Client: The target is an EthD family reductase from Pseudomonadota: MGKTYTKRLGILRRKDGLTHEQFVDHWMNRHAPLCMKLPGLRRYSVNLVDRGRFPHFDYDGFSELWFDSEADLTAALQSEEGRTLLADLPNFAKDVSPILSVETQMLWP

The starting nanobody is: QLQLVESGGGLVQAGGSMRLSCAASRNIRKYAMGWHRQAPGKQRELVAKIYNEATNYADSVKGRFTISRDNTKNTVYLQMNSLKVEDTAVYYCAAQLDVGLNEYWGQGTQVTVSS

Predicted structure:
């Protein structure tokens, strides 16, 4: 059995009134640095959807956050850093679909 | 802590309209706000959700119910039109900061639709 993590997936739609470039700039240069400050965060990735190749997919990107446990994720989101992070989401995301899953690493590196 | 108080429920005839309000004790901009309902003997179900500029509805109410929010008044609304007897339930306002571990709930308001 591979190593398991609690994984929070955040699936985002770009806020109305932002260009693609403005959305990406805010996410990479304003939001992501806040996320990297979360206590207990083990791994973090930001994934931009290629809307030109996948025009039927209604979301612009998704983030992946790894924690050792659901308790660690909850504590991180309730921290000062977490509150600051979550307060920033409405500045660049029209919609956010947070999803909790348990990741089993089947082939890792 | 975030406190939520629902109002606007009551008795209404089938085909009628009603508007529910949910007053929050502080700013709700960062929360996903929602209305849930629970009929007697049934599980609580999501009716409508609003986050920032996006809304979602249960199939059973789509086209009849509208969720909206006024962040300046820290208030969420549920406009219910074309009410059916099956809409009879206690309606709860809920706030979620992220995945379902940081939920706040109101005490509920009864909506009764008579035939």
């Amino acid at each position: 059995m591979g190593k398991t993590y609690t994984k929070r997936l955040g699936i985002l739609r770009r806020k109305d009134g932002l260009t693609h470039e403005q959305f990406v700039d805010h996410w990479m240069n304003r939001h992501a640095p806040l996320c990297m400050k979360l206590p207990g965060l083990r791994r973090y990735s930001v994934n931009l959807v290629d809307r030109g190749r996948f025009p039927h997919f209604d979301y612009d990107g998704f983030s992946e956050l790894w924690f050792d446990s659901e308790a660690d994720l909850t504590a991180a989101l309730q921290s000062e850093e977490g509150r600051t992070l979550l307060a920033d989401l409405p500045n660049f995301a029209k919609d956010v679909s947070p999803i909790l899953s348990v990741e089993t690493q089947m082939l890792w590196p | 802590q975030l406190q939520l108080v629902e109002s606007g429920g009551g008795l209404v005839q089938a085909g009628g309209s009603m508007r529910l309000s949910c007053a929050a004790s502080r700013n709700i901009r960062k929360y996903a706000m929602g209305w849930h309902r629970q009929a007697p003997g049934k599980q609580r179900e999501l009716v409508a959700k609003i986050y920032n500029e996006a809304t979602n509805y249960a199939d059973s109410v789509k086209g009849r119910f509208t969720i909206s929010r006024d962040n300046t008044k820290n208030t969420v609304y549920l406009q219910m039109n074309s009410l059916k007897v099956e809409d009879t339930a206690v309606y709860y306002c809920a706030a979620q900061l992220d995945v379902g571990l940081n939920e706040y709930w109101g005490q509920g308001t009864q909506v009764t639709v008579s035939s």

Consultant: All structures and binding effects here come from computed models of the complex, not from measurements.

Client: Numbering each chain sequentially, what does mutating the nanobody's asparagine 102 to proline do?

Consultant: It ranks far better than the start and becomes the current lead. Asn102, in CDR3, has no steady contact, and proline only grazes target Gln78. Its neighbours gain more: the Gly100 backbone hydrogen-bonds to target Thr74, and Leu101 settles against target Leu77 and Gln78, although Leu97 loosens from target Leu86. Proline's rigid backbone probably helps shape the loop.

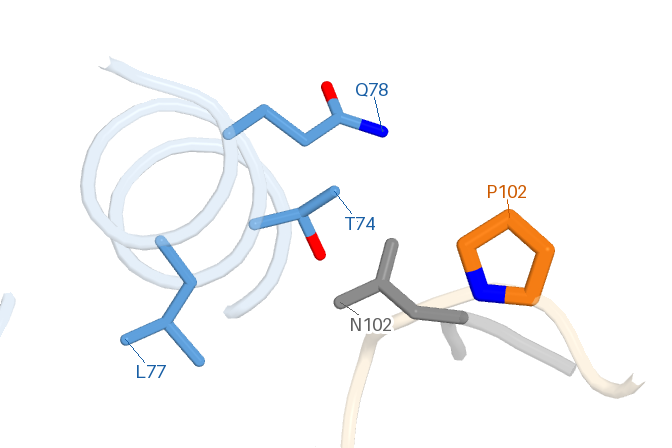
Asparagine 102 to proline, with the old side chain gray, the new one orange, and target Thr74, Leu77 and Gln78 blue. Each close-up shows one of several predicted models, with close polar atoms joined by dashes; only those that persist from model to model count as bonds in the text.

Client: What about lysine 30 to proline, asparagine 52 to methionine and leucine 101 to phenylalanine?

Consultant: This mutant ranks far worse and has no reliable pose. In the current lead, Lys30 rests on target Ala87, and Asn52 in CDR2 hydrogen-bonds to the target backbone at Pro90 and Ala93. Methionine cannot replace those bonds, but any of the three mutations could be responsible.

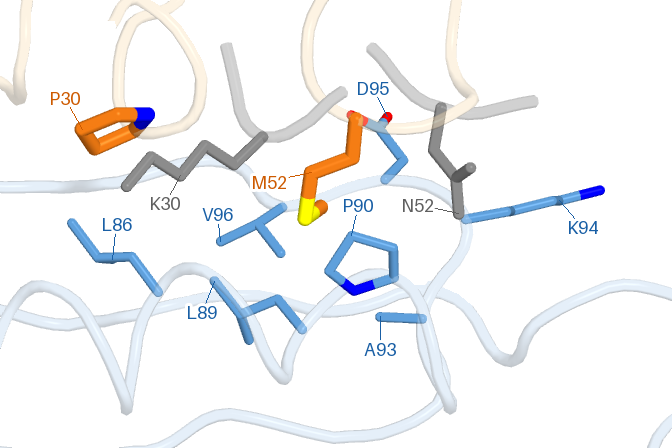
Asparagine 52 to methionine and lysine 30 to proline, near target Leu86, Pro90 and Ala93.

Client: And lysine 30 to tryptophan, asparagine 52 to tryptophan and glycine 100 to aspartate?

Consultant: Together they are expected to hurt badly. All three add bulk where the current lead already meets the target, at Ala87, Pro90 and Thr74. Crowding is plausible, but the mutant's placement is too uncertain to confirm it.

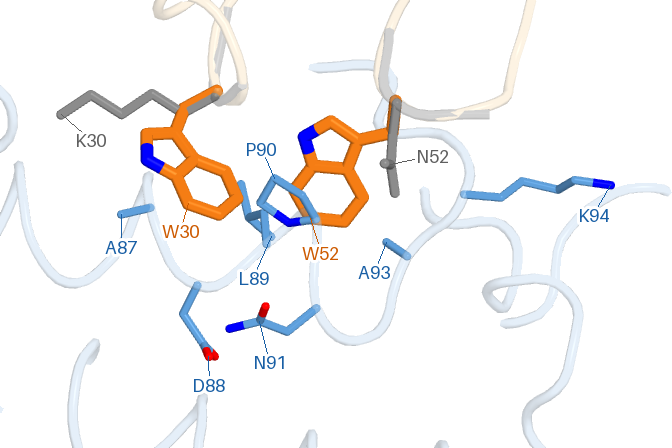
Asparagine 52 and lysine 30 to tryptophan, overlaid on the lead's pose near target Ala87, Pro90 and Ala93.

Client: How does glycine 100 to asparagine fare?

Consultant: It ranks far worse, with no dependable pose. Gly100 brings its backbone up to target Thr74, so a side chain may not fit, or the loop may need a bend that glycine adopts most easily.

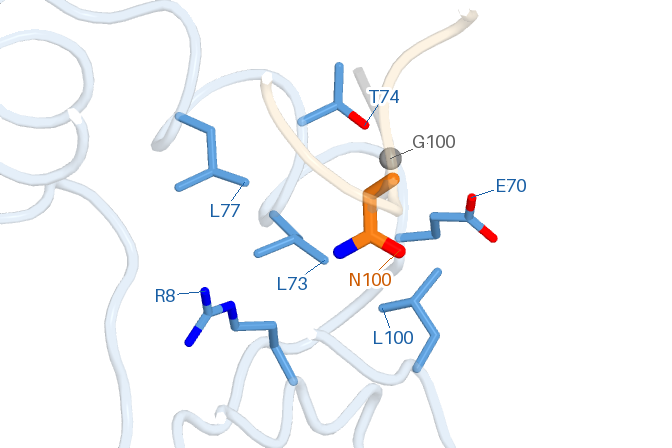
Glycine 100 to asparagine, overlaid on the lead's pose near target Leu73, Thr74 and Leu77.

Client: What of aspartate 98 to glutamine, leucine 101 to isoleucine and proline 102 to alanine?

Consultant: The predicted effect is strongly negative. In the current lead, Asp98 forms a salt bridge with target Arg8 and lies against target Leu77, Leu86 and Pro98. Glutamine removes that charge, while alanine gives up proline's rigidity. The new contacts are unresolved, and no mutation can be blamed alone.

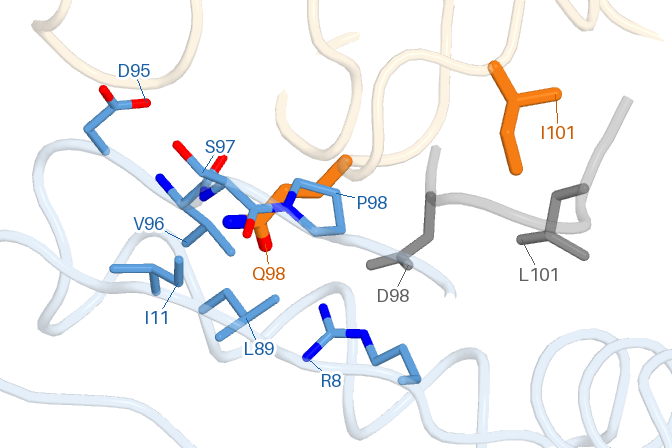
Aspartate 98 to glutamine and leucine 101 to isoleucine, overlaid on the lead's pose with target Arg8 and Pro98.

Client: What happens with glutamate 53 to glycine?

Consultant: It underperforms heavily in silico. Glu53, in CDR2, lies against target Asp16 and Lys94. It hydrogen-bonds to the Asp16 backbone despite their like charges, and pairs its own backbone with that of Lys94. Glycine keeps no steady contact, perhaps because its flexibility unsettles even the backbone pairing.

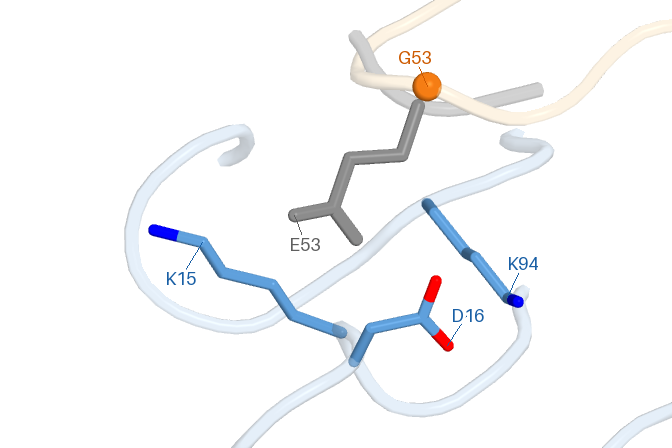
Glutamate 53 to glycine, beside target Lys15, Asp16 and Lys94.

Client: And leucine 97 to lysine?

Consultant: That is predicted to destabilize the complex greatly, leaving no trustworthy pose. Leu97 only brushes target Leu86, so its contacts don't explain so large an effect. A charge may be poorly tolerated in this part of CDR3.

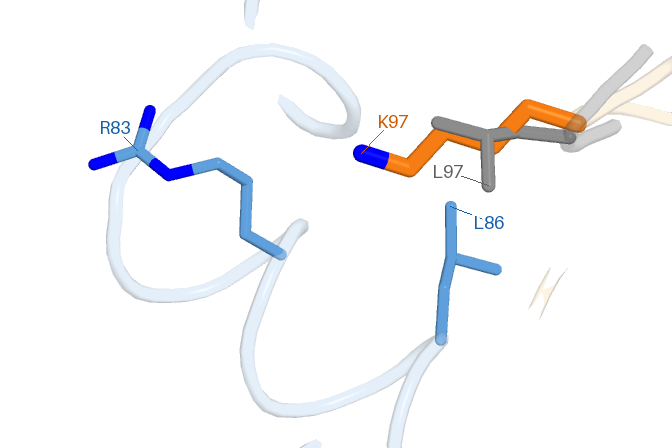
Leucine 97 to lysine, overlaid on the lead's pose near target Arg83 and Leu86.

Client: In CDR1, what does arginine 29 to tryptophan do?

Consultant: It ranks about the same, so the current lead stays. Arg29 rests on target Pro90 and hydrogen-bonds to target Asn91. Tryptophan loses that bond but covers target Ala87 as well as Pro90, apparently an even trade.

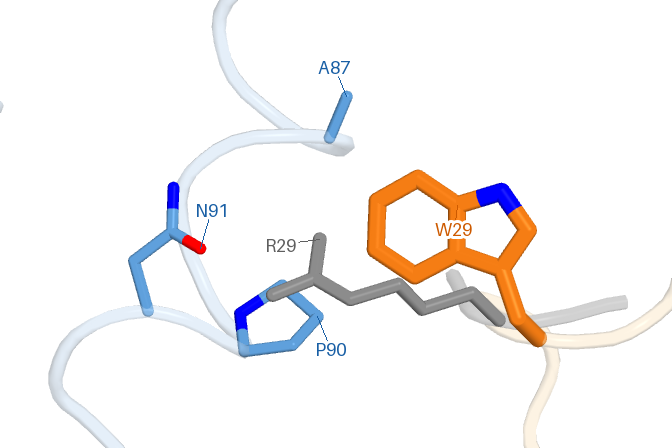
Arginine 29 to tryptophan, beside target Ala87, Pro90 and Asn91.

Client: How about glutamate 53 to arginine?

Consultant: It ranks far worse. A positive charge might seem suited to target Asp16, but the mutant cannot be placed with confidence. Target Lys15 and Lys94 are also nearby and may repel arginine. Taken with the glycine result, this suggests a specific fit for glutamate.

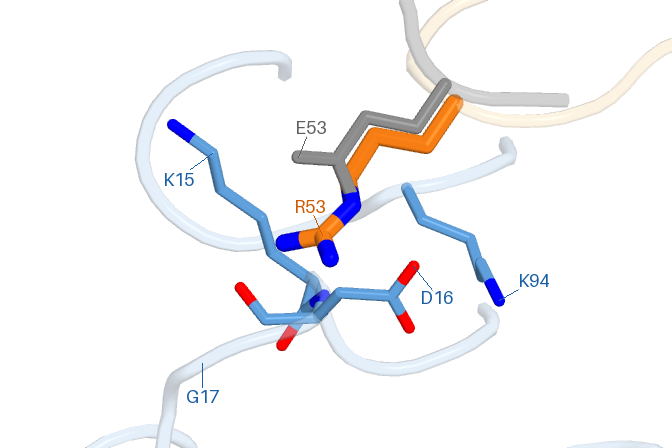
Glutamate 53 to arginine, overlaid on the lead's pose near target Lys15, Asp16 and Lys94.

Client: What about aspartate 98 to glycine, valine 99 to threonine and leucine 101 to histidine?

Consultant: This mutant is expected to hurt severely, and its pose is uncertain. It removes the charge that pairs with target Arg8. It also adds polarity where Val99 meets target Pro98, Ile99 and Leu100, and where Leu101 meets target Leu77 and Gln78. Each change could contribute.

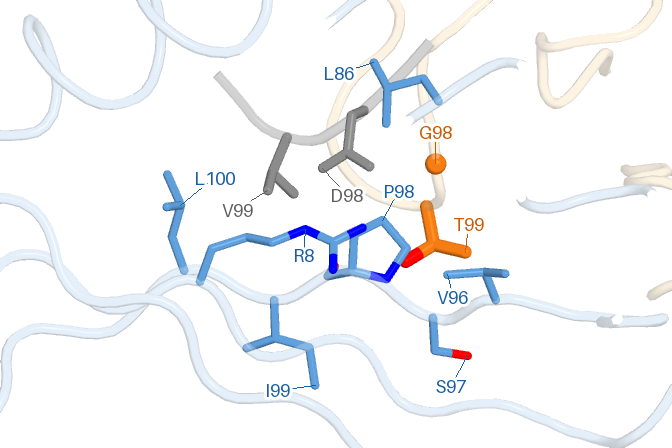
Valine 99 to threonine and aspartate 98 to glycine, overlaid on the lead's pose near target Arg8, Pro98 and Ile99.

Client: And arginine 29 to isoleucine, lysine 30 to proline and alanine 54 to serine?

Consultant: The combination ranks far worse, without a credible pose. In the current lead, these positions touch target Pro90, Asn91, Ala87 and Asp95. Proline may distort CDR1, since both mutants carrying it at position 30 fare badly, but neither isolates it.

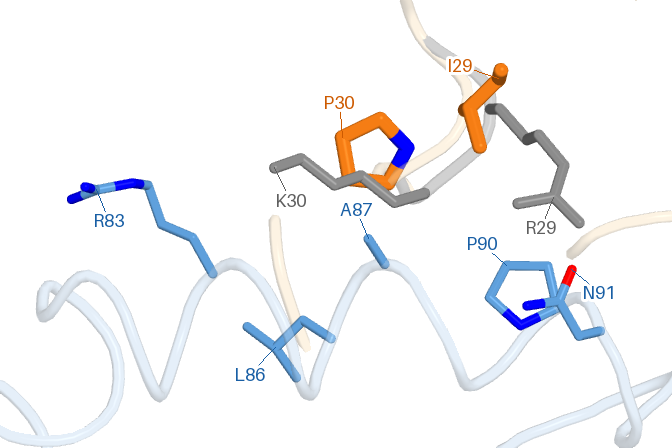
Arginine 29 to isoleucine and lysine 30 to proline, overlaid on the lead's pose near target Ala87, Pro90 and Asn91.

Client: What about arginine 29 to alanine, lysine 30 to alanine and alanine 54 to serine?

Consultant: This mutant outperforms the current lead in silico, and all three mutations carry forward. Ser54 keeps alanine's contact with target Asp95 and adds a hydrogen bond, as suits a hydroxyl beside a carboxylate. Ala29 loses the bond to target Asn91, Ala30 skims target Leu86, Ala87 and Pro90, and Leu97 regains its packing against target Leu86. The credit cannot be assigned to one mutation.

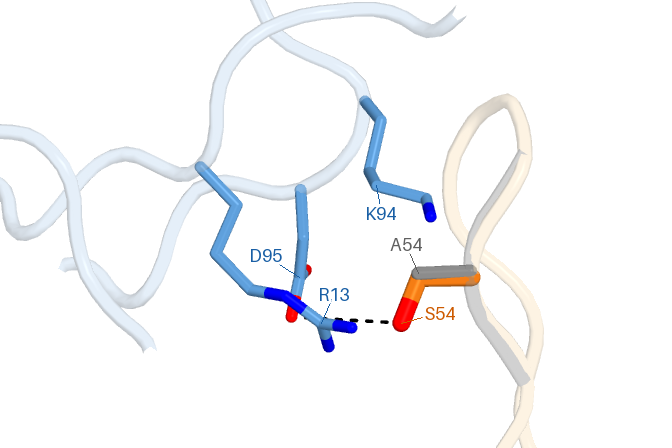
Alanine 54 to serine, beside target Arg13, Lys94 and Asp95.

Client: How does asparagine 52 to glutamine do?

Consultant: Its predicted effect is sharply negative, and no convincing pose emerges. Glutamine keeps the amide but is one carbon longer, probably overshooting the target backbone at Pro90 and Ala93.

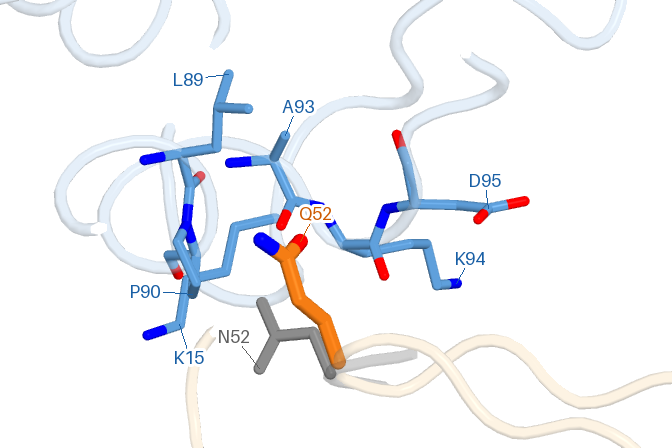
Asparagine 52 to glutamine, overlaid on the lead's pose near target Pro90 and Ala93.

Client: And asparagine 52 to leucine?

Consultant: It ranks far worse. Leucine touches target Leu89, Pro90 and Ala93 through Val96, but cannot make asparagine's hydrogen bonds. Its neighbours also lose contacts, Tyr51 with target Asp95 and Glu53 with target Asp16. Broader packing seems a poor substitute for precise polar bonds here.

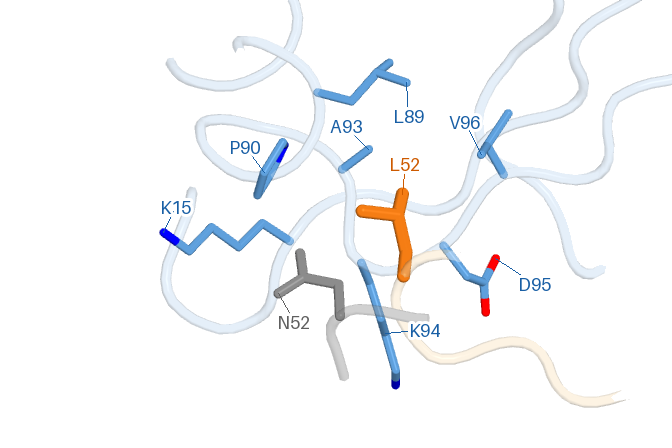
Asparagine 52 to leucine, among target Leu89, Pro90, Ala93 and Asp95.

Client: What does changing alanine 29 back to arginine do?

Consultant: It is predicted to stabilize the complex and joins the current lead. Alanine hardly reaches target Pro90, whereas arginine restores the hydrogen bond to target Asn91. The earlier triple mutant's gain therefore probably comes from Ala30, Ser54 or both.

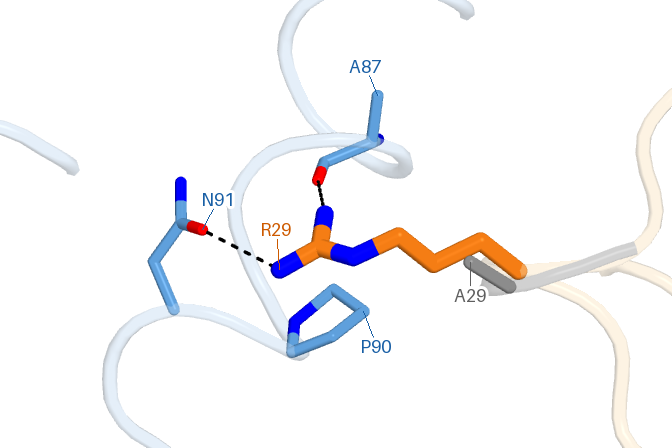
Alanine 29 to arginine, beside target Ala87, Pro90 and Asn91.

Client: What about alanine 32 to histidine?

Consultant: It is expected to help, and it is kept. Ala32, in CDR1, has no steady target contact, while histidine reaches target Pro98. Its ring plausibly fills space that alanine leaves empty.

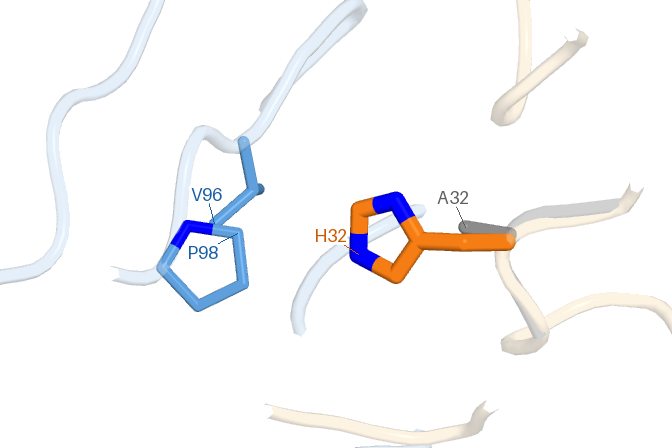
Alanine 32 to histidine, beside target Val96 and Pro98.

Client: And valine 99 to threonine on its own?

Consultant: It ranks worse, so valine stays. Threonine is similar in shape and still meets target Pro98 and Ile99, but loses target Leu100, while the nanobody's Asn52 loses contact with target Lys94. A hydroxyl probably suits this nonpolar patch less well than a methyl.

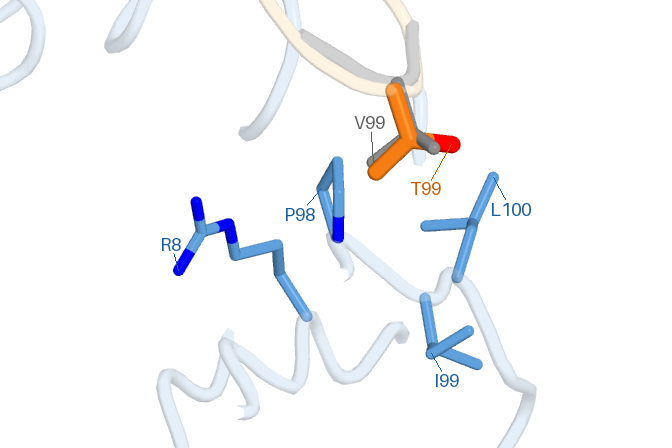
Valine 99 to threonine, beside target Pro98, Ile99 and Leu100.

Client: Which design comes out on top?

Consultant: The one combining lysine 30 to alanine, alanine 32 to histidine, alanine 54 to serine and asparagine 102 to proline. It ranks far better than the start, with a confidently predicted interface. Its sequence is: QLQLVESGGGLVQAGGSMRLSCAASRNIRAYHMGWHRQAPGKQRELVAKIYNESTNYADSVKGRFTISRDNTKNTVYLQMNSLKVEDTAVYYCAAQLDVGLPEYWGQGTQVTVSS

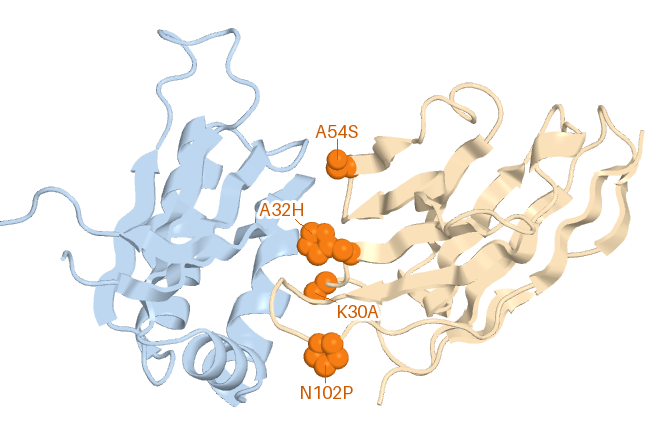
The whole final complex, with the target pale blue, the nanobody pale orange and side chains that differ from the start as orange spheres.

Client: So what does this target want from a binder?

Consultant: In CDR3, the predictions favor a negative Asp98 facing target Arg8, with nonpolar Leu97, Val99 and Leu101 against the target's Leu86, Pro98 to Leu100, and Leu77 respectively. Gly100 and Pro102 appear to position that loop.

In CDR2, they favor precise polar contacts: Asn52 to the target backbone at Pro90 and Ala93, Glu53 pairing backbones with target Lys94 and forming a salt bridge with target Lys15, and Ser54 bonding to target Asp95, where Tyr51 also packs. In CDR1, they favor a large residue at 29 reaching target Pro90 and histidine at 32 on target Pro98, while alanine suffices at 30.

They argue against lengthening Asn52 or making it nonpolar, removing or reversing Glu53's charged side chain, and placing lysine at 97, threonine at 99 or asparagine at 100. Proline at 30 and the loss of Asp98 also look unfavorable, though that evidence comes only from combined mutations.